# Changing a nanobody's interface with a NifU-like protein, variant by variant

The starting design was a 116-residue nanobody (VHH) modelled against the NIF system FeS cluster assembly NifU N-terminal domain-containing protein from an unclassified Fromanvirus.

Target sequence, possibly one domain of the protein: MSSLYQEVILDHFKNPRNHGLAEVFDAEGFAVSSVCGDEARVRLTVTAGGVRMTHEVTGCAISQAAASALSEALEGVPADDIPAVLSQFSGAVRGQETTLDGDAAAFSGVSKYPARIACALLAANAVKLAGNSFGYPLDS

Starting nanobody: QLQLVESGGGLVQAGGSMRLSCAASGTLEIIFMGWHRQAPGKQRELVAKIGPQNTIYDDSVKGRFTISRDNTKNTVYLQMNSLKVEDTAVYYCAAEVNIFTGETYWGQGTQVTVSS

Predicted complex (target, then binder):
């Protein structure tokens, strides 16, 4: 495995960005992994400046780091663009070519570990559920 | 490699307290440290686990057990209060060292016996 991918993912685990659920929010999503029992809760706040995602994850290091990196990828993104960011993140985790920028791109390293794919996608699933309250069904 | 050395087990009366310690030595970076226990005839179960941002407890020990970590000594502690006979088990220190695989190193185990 590439040590560069591991270093980026470990940094997000140890120093999570946007960690801690915001008290004021527009939407909330909650996902539970049927594979490992990990839980992710996310809250979305939408302003003229775009989306802010806050999160709280109980689980392995990959699930916690993925929430952090995804929250960075979504920072300031228009609500209409959330599905595109989630699609790119899911693609990266599964080993597909994506145009994803920043630290979230390091999650392409997870594709070598099929057992970790569900963990890495947990927060993205929680965002999909939160997005349904904005009229953006993300169930596919 | 990583070595885990546990201490602090033994016999205690119900309602009493006991503190377990586990010192880690070696060159591997530790992701999580924690304690598991195995009662006679049962599977090994998580008791408590501590990472950089959060702590996880099994429901059966919440409010009675406290896990803590001394980063200067690379040592984890389990403070066990209000002990019950059902807490009787071999307690194992665990350290997770690989973010992708979840590779875990185990201590030798220490017996905790709670008498009524």

All structures and outcomes here are a structural model's predictions, plausible but unverified by experiment. Residues are numbered sequentially along each chain, not by an antibody scheme.

All three binding loops touched the target. In CDR1, E29 formed a salt bridge with target K14, while I31 and F32 rested on target F13. In CDR2, P52 and Q53 lay against the end of that helix and the loop following it. In CDR3, I99, F100 and T101 covered a patch including target I9, I62 and Y113. Each variant changed the nanobody and was compared with the best design so far, initially this one.

## 1. E29G and P52M

E29 made the salt bridge with target K14, and P52 lay against target F13 and K14. Together, E29G and P52M appeared detrimental to predicted binding.

The model could not place the variant reliably. Glycine removes a side chain and methionine replaces a rigid ring with a flexible chain, so either might have loosened its loop. Neither was kept.

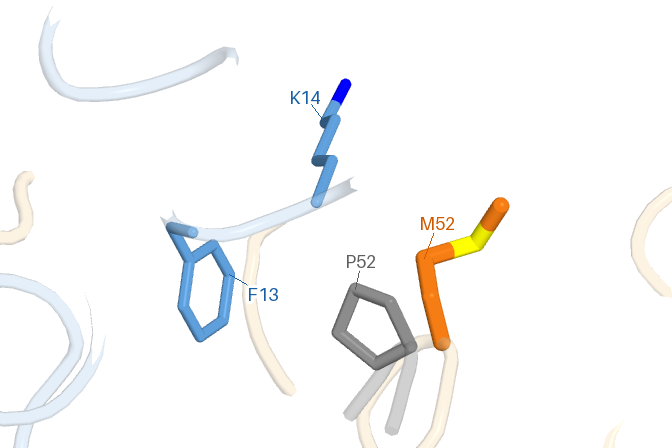
P52M laid onto the earlier design's pose, with the old side chain in gray, the new one in orange, and target F13 and K14 in blue. Each close-up shows one of several predicted models, with close polar atoms joined by dashes; the text follows the consensus of the predictions, so the two can differ.

## 2. Q53G

Q53 hydrogen-bonded to the backbone of target K14 and touched target P16. Following Q53G, the target was predicted to be bound less well than by the starting design.

No dependable pose emerged. Glycine probably left nothing to cover target P16, and the change was dropped.

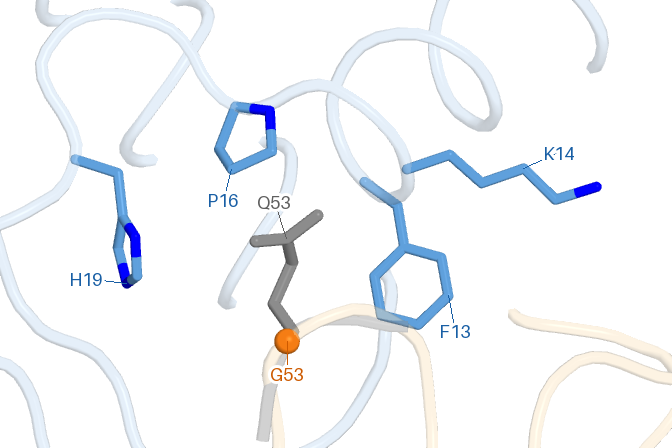
Q53G laid onto the earlier pose, beside target F13, K14, P16 and H19.

## 3. F100I

F100 contacted target Q6, I9, I62, V110 and Y113, with a backbone hydrogen bond to target R116. The model's verdict on F100I was a roughly equivalent binder.

Isoleucine kept that bond, lost target I62 and V110, and reached target Y5. Elsewhere, binder Q53 met target F13, binder N98 touched target Q6, and binder I99 gained a backbone hydrogen bond to the same glutamine. These gains may have offset the missing ring. F100 stayed.

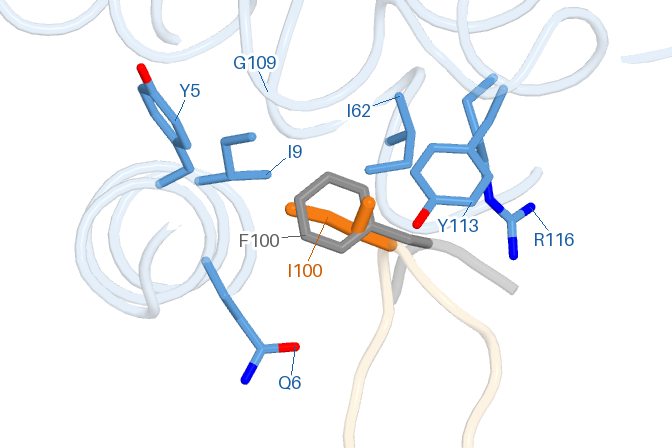
F100I among target Y5, Q6, I9, I62, Y113 and R116.

## 4. I31L and I99R

I31 touched target L10 and F13, while I99 nestled among target Q6, I9, L10, A61 and I62. With I31L and I99R, predicted affinity diminished.

The binding mode became uncertain. A charged arginine in a mostly nonpolar patch is a plausible cause, although this variant could not separate the changes. Both were set aside.

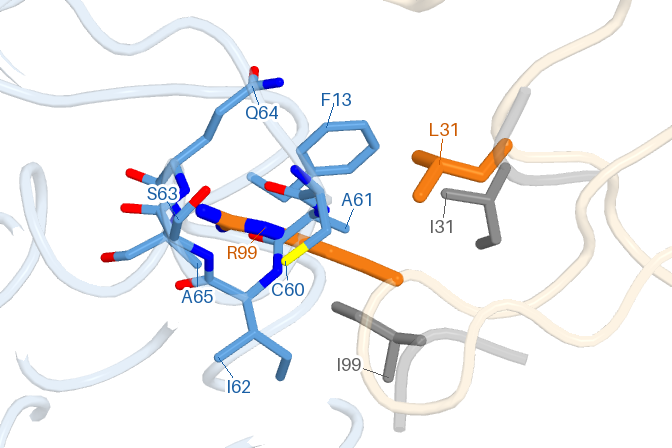
I99R and I31L laid onto the earlier pose, near target F13, C60, A61, I62 and Q64.

## 5. F100S

The F100 ring lay among target I9, I62, V110 and Y113. For modelled binding, F100S was detrimental.

The model found no convincing pose. Small, polar serine presumably could not cover this hydrophobic surface, and F100 remained.

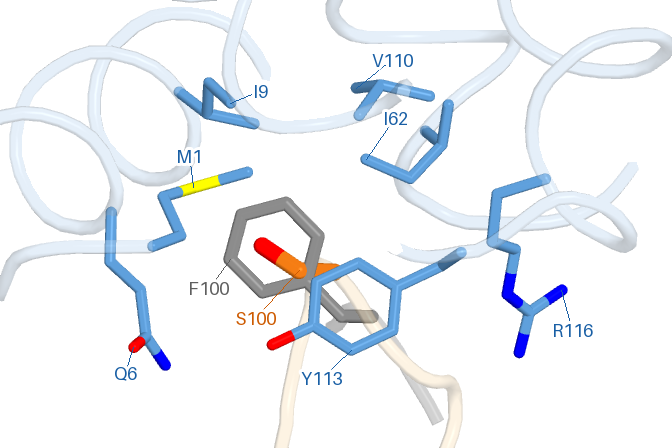
F100S with target Q6, I9, I62, V110, Y113 and R116.

## 6. E29V and P52N

E29 paired with target K14, and P52 rested on target F13 and K14. In the model, E29V with P52N appeared harmful to binding.

There was no reliable pose to inspect, and the pair was discarded. As in variant 1, losing proline's compact shape may have mattered, but the charge at binder position 29 disappeared at the same time.

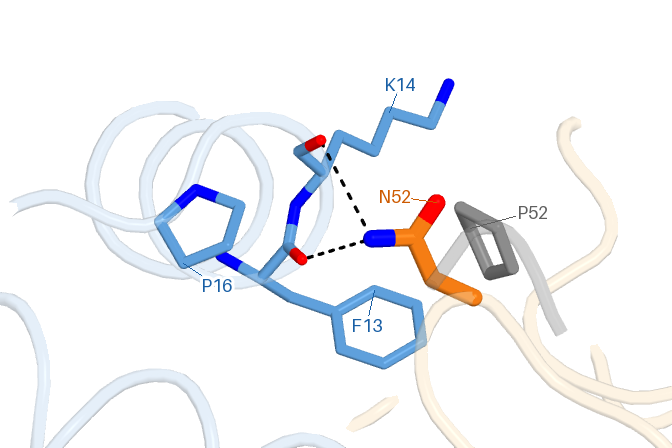
P52N beside target F13, K14 and P16.

## 7. T101W

T101 leaned on target Y113. After T101W, the target was expected to be bound more weakly.

The variant's placement was unclear. Tryptophan may have been too bulky for this spot, and threonine stayed.

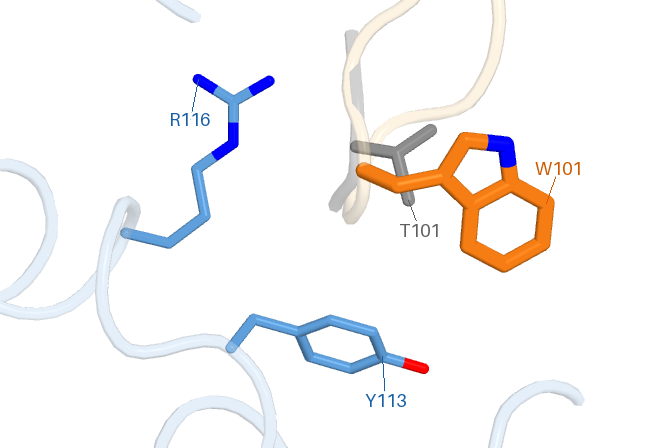
T101W next to target Y113 and R116.

## 8. Q53V

Q53 touched target P16 and hydrogen-bonded to the backbone of target K14. The computed verdict on Q53V was an improved binder.

Valine gave up the hydrogen bond but sat against target P16 and H19. Binder N54 gained a hydrogen bond to the backbone of target V57, while binder I99 lost touch with target Q6. A compact nonpolar group apparently suited the proline and histidine rings better than a flexible amide. This became the best design so far.

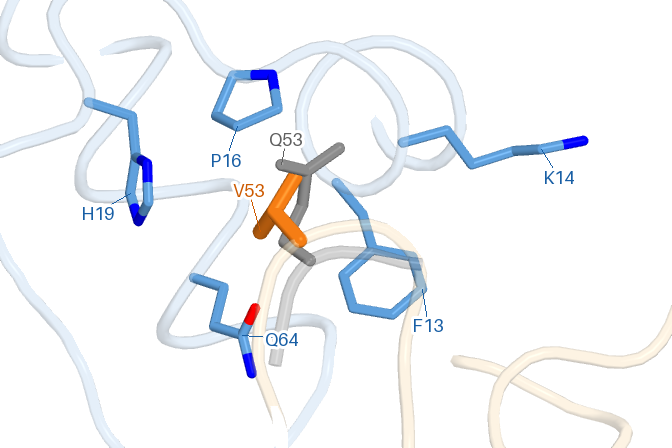
Q53V with target F13, K14, P16, H19 and Q64.

## 9. V53A

V53 covered target P16 and H19. With V53A, predicted affinity fell far below that of the best design so far.

No trustworthy pose remained. Together with the glycine result, this suggested that the position needed enough bulk to reach the target's loop. Valine was retained.

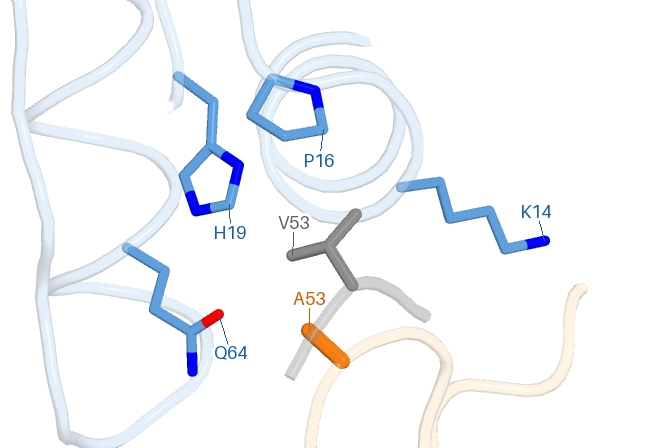
V53A near target K14, P16, H19 and Q64.

## 10. I99L and F100Y

I99 touched target I9, L10, A61 and I62, and F100 lay among target Q6, I9, I62, V110 and Y113. For predicted binding, I99L with F100Y was beneficial.

Tyrosine preserved phenylalanine's contacts, including the backbone hydrogen bond to target R116, whereas leucine touched only target I9. The contacts did not explain the gain, and neither change could be credited alone. Both were carried forward with V53.

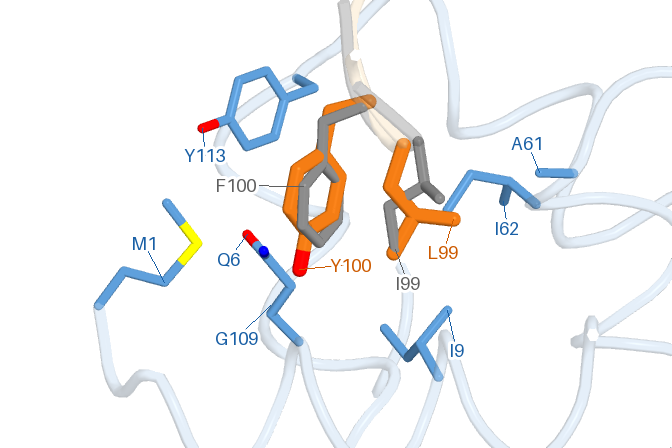
F100Y and I99L among target Q6, I9, A61, I62 and Y113.

## 11. L99G and Y100K

L99 touched target I9, and Y100 occupied the patch around target I62, V110 and Y113. L99G with Y100K appeared severely detrimental to modelled binding.

The model could not settle on a pose. Removing one hydrophobic side chain and putting a charge on its neighbour probably stripped CDR3 of its main packing surface. Neither change was kept.

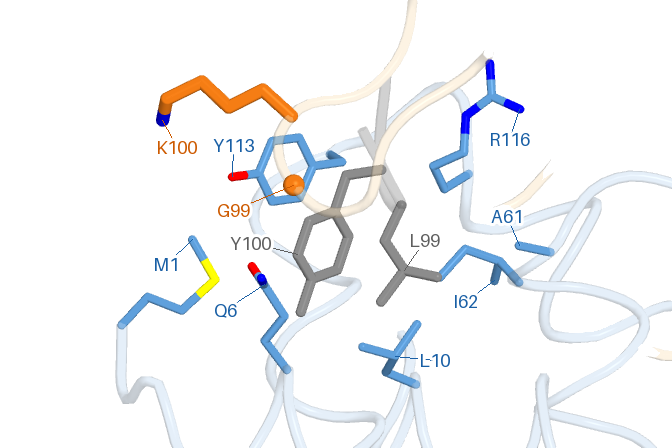
Y100K and L99G laid onto the earlier pose, with target Q6, L10, I62, Y113 and R116.

## 12. P52E and Y100M

P52 lay on target F13 and K14, while Y100 reached from target Q6 and I9 to Y113. Following P52E and Y100M, the target was predicted to be bound far less well.

The pose was too uncertain to read. A charge beside target F13, the loss of proline's rigidity or the loss of the aromatic ring could each have contributed. The pair was dropped.

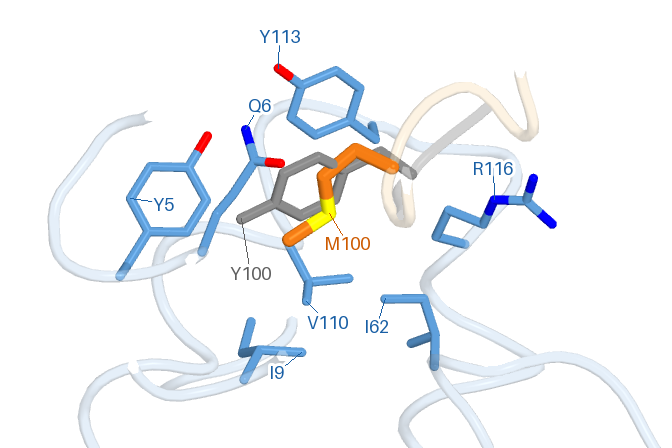
Y100M among target Y5, Q6, I9, I62, V110 and Y113.

## 13. L99F

L99 contacted only target I9. The model judged the L99F variant an essentially equivalent binder.

Phenylalanine reached target Q6, I9, L10, A61 and I62 and made a backbone hydrogen bond to target R116. The broader contact brought no predicted advantage, a reminder that touching more residues need not mean fitting better. Leucine stayed.

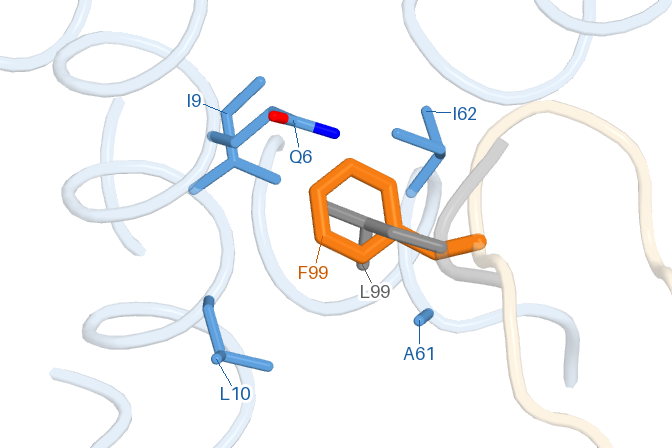
L99F with target Q6, I9, L10, A61 and I62.

## 14. I31L and N54S

I31 now rested on target F13, and N54 hydrogen-bonded to the backbone of target V57. With I31L and N54S, predicted affinity improved over the best design so far.

Leucine still lay on target F13, while serine hydrogen-bonded to target Q64 instead. The gain could reflect the new polar partner, leucine's different branching, or both. Since I31L was accommodated here, I99R became the likelier culprit in variant 4. I31L and N54S were both carried forward.

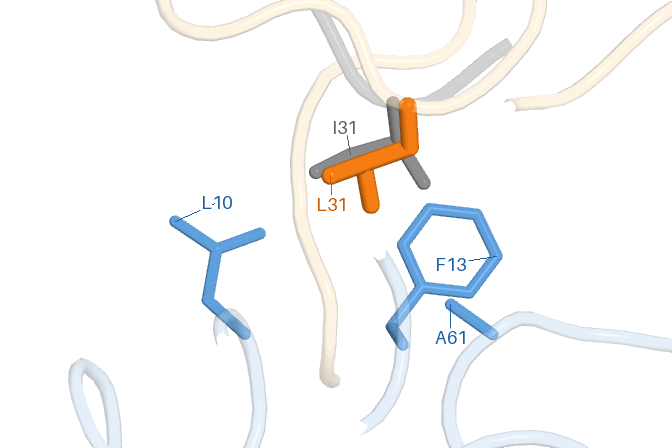
I31L beside target L10, F13 and A61.

## 15. I56L and L99F

In the updated design, I56 touched target T58, and L99 reached target Q6, I9, L10 and I62. For computed binding, I56L with L99F was about neutral.

Both positions kept their partners, and F99 added a backbone hydrogen bond to target R116. Binder Y100 traded target I9 for G109. The changed sites seemed tolerant of these hydrophobic swaps, but neither was adopted.

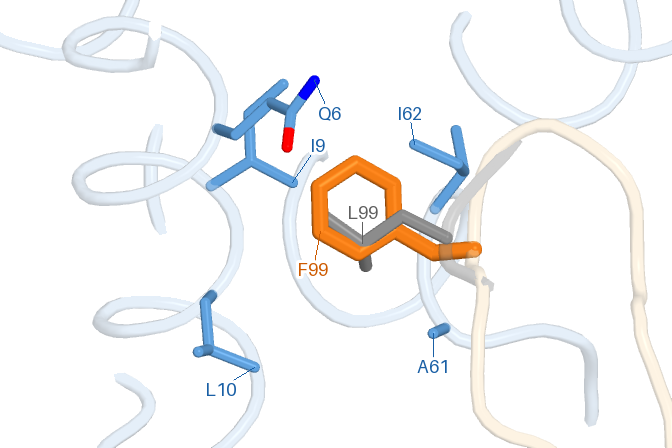
L99F amid target Q6, I9, L10, A61 and I62.

## 16. E29V

E29 lay against target K14 and formed a salt bridge with it. E29V appeared inconsequential for predicted binding.

Valine only grazed target L10 and K14. The salt bridge apparently contributed little, as is common when water competes for the charges. This also pointed toward P52N as the liability in variant 6, although the surrounding design had since changed. E29 was retained.

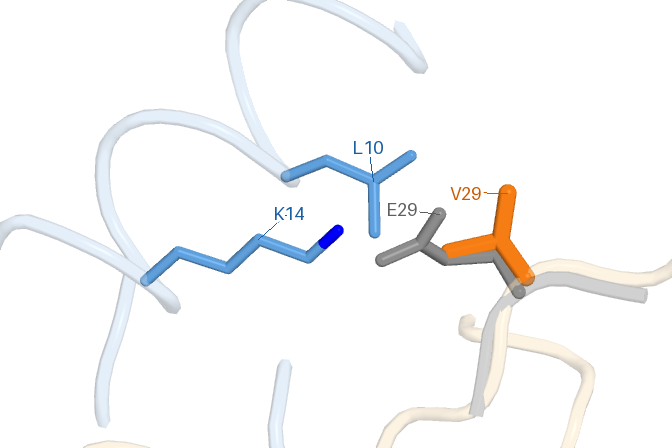
E29V near target L10 and K14.

## 17. L31I and Y100L

L31 sat on target F13, and Y100 contacted target Q6, I9, I62, V110 and Y113. After L31I and Y100L, the target was expected to be bound much more weakly.

I31 still touched target F13. L100 kept target Q6, Y113 and the backbone hydrogen bond to R116, and reached target M1, but lost target I9, I62 and V110. Binder L99 also lost target Q6. Poorer coverage of the hydrophobic patch is a likely cause, though the reversal at position 31 may have contributed. Both changes were discarded.

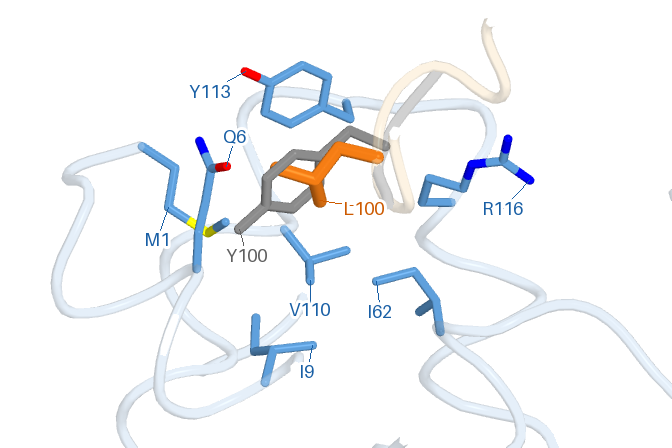
Y100L with target M1, Q6, I9, I62, V110, Y113 and R116.

## The final design and what the predictions favor

The best design overall came from variant 14: QLQLVESGGGLVQAGGSMRLSCAASGTLEILFMGWHRQAPGKQRELVAKIGPVSTIYDDSVKGRFTISRDNTKNTVYLQMNSLKVEDTAVYYCAAEVNLYTGETYWGQGTQVTVSS

It carried I31L, Q53V, N54S, I99L and F100Y. Its predicted binding was far better than the starting design's, and its interface was modelled with moderate confidence.

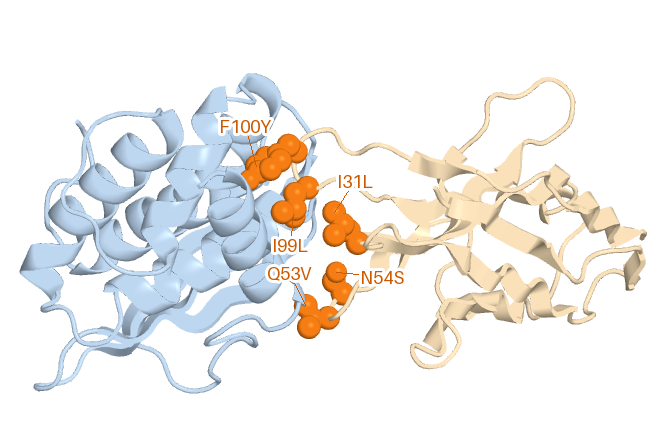
The whole final complex, with the target in pale blue, the binder in pale orange and the side chains that differ from the start as orange spheres.

In CDR3, the predictions favor hydrophobic coverage of target I9, L10, I62, V110 and Y113. An aromatic residue at binder position 100 spanned this patch most fully while keeping a backbone hydrogen bond to target R116, although isoleucine was tolerated in the starting design. Leucine and phenylalanine served about equally at position 99.

In CDR1 and CDR2, they favor nonpolar residues around target F13, supplied by binder L31, F32 and P52, and valine at position 53 against target P16 and H19. Binder S54, favored together with L31, offered a small polar partner for target Q64. Position 56 accepted isoleucine or leucine, and the salt bridge from position 29 seemed dispensable.

The predictions argue against glycine or alanine at binder position 53, serine at 100 and tryptophan at 101. Replacing P52, putting glycine or arginine at 99, and putting lysine, methionine or leucine at 100 also look risky, though those warnings rest on paired changes.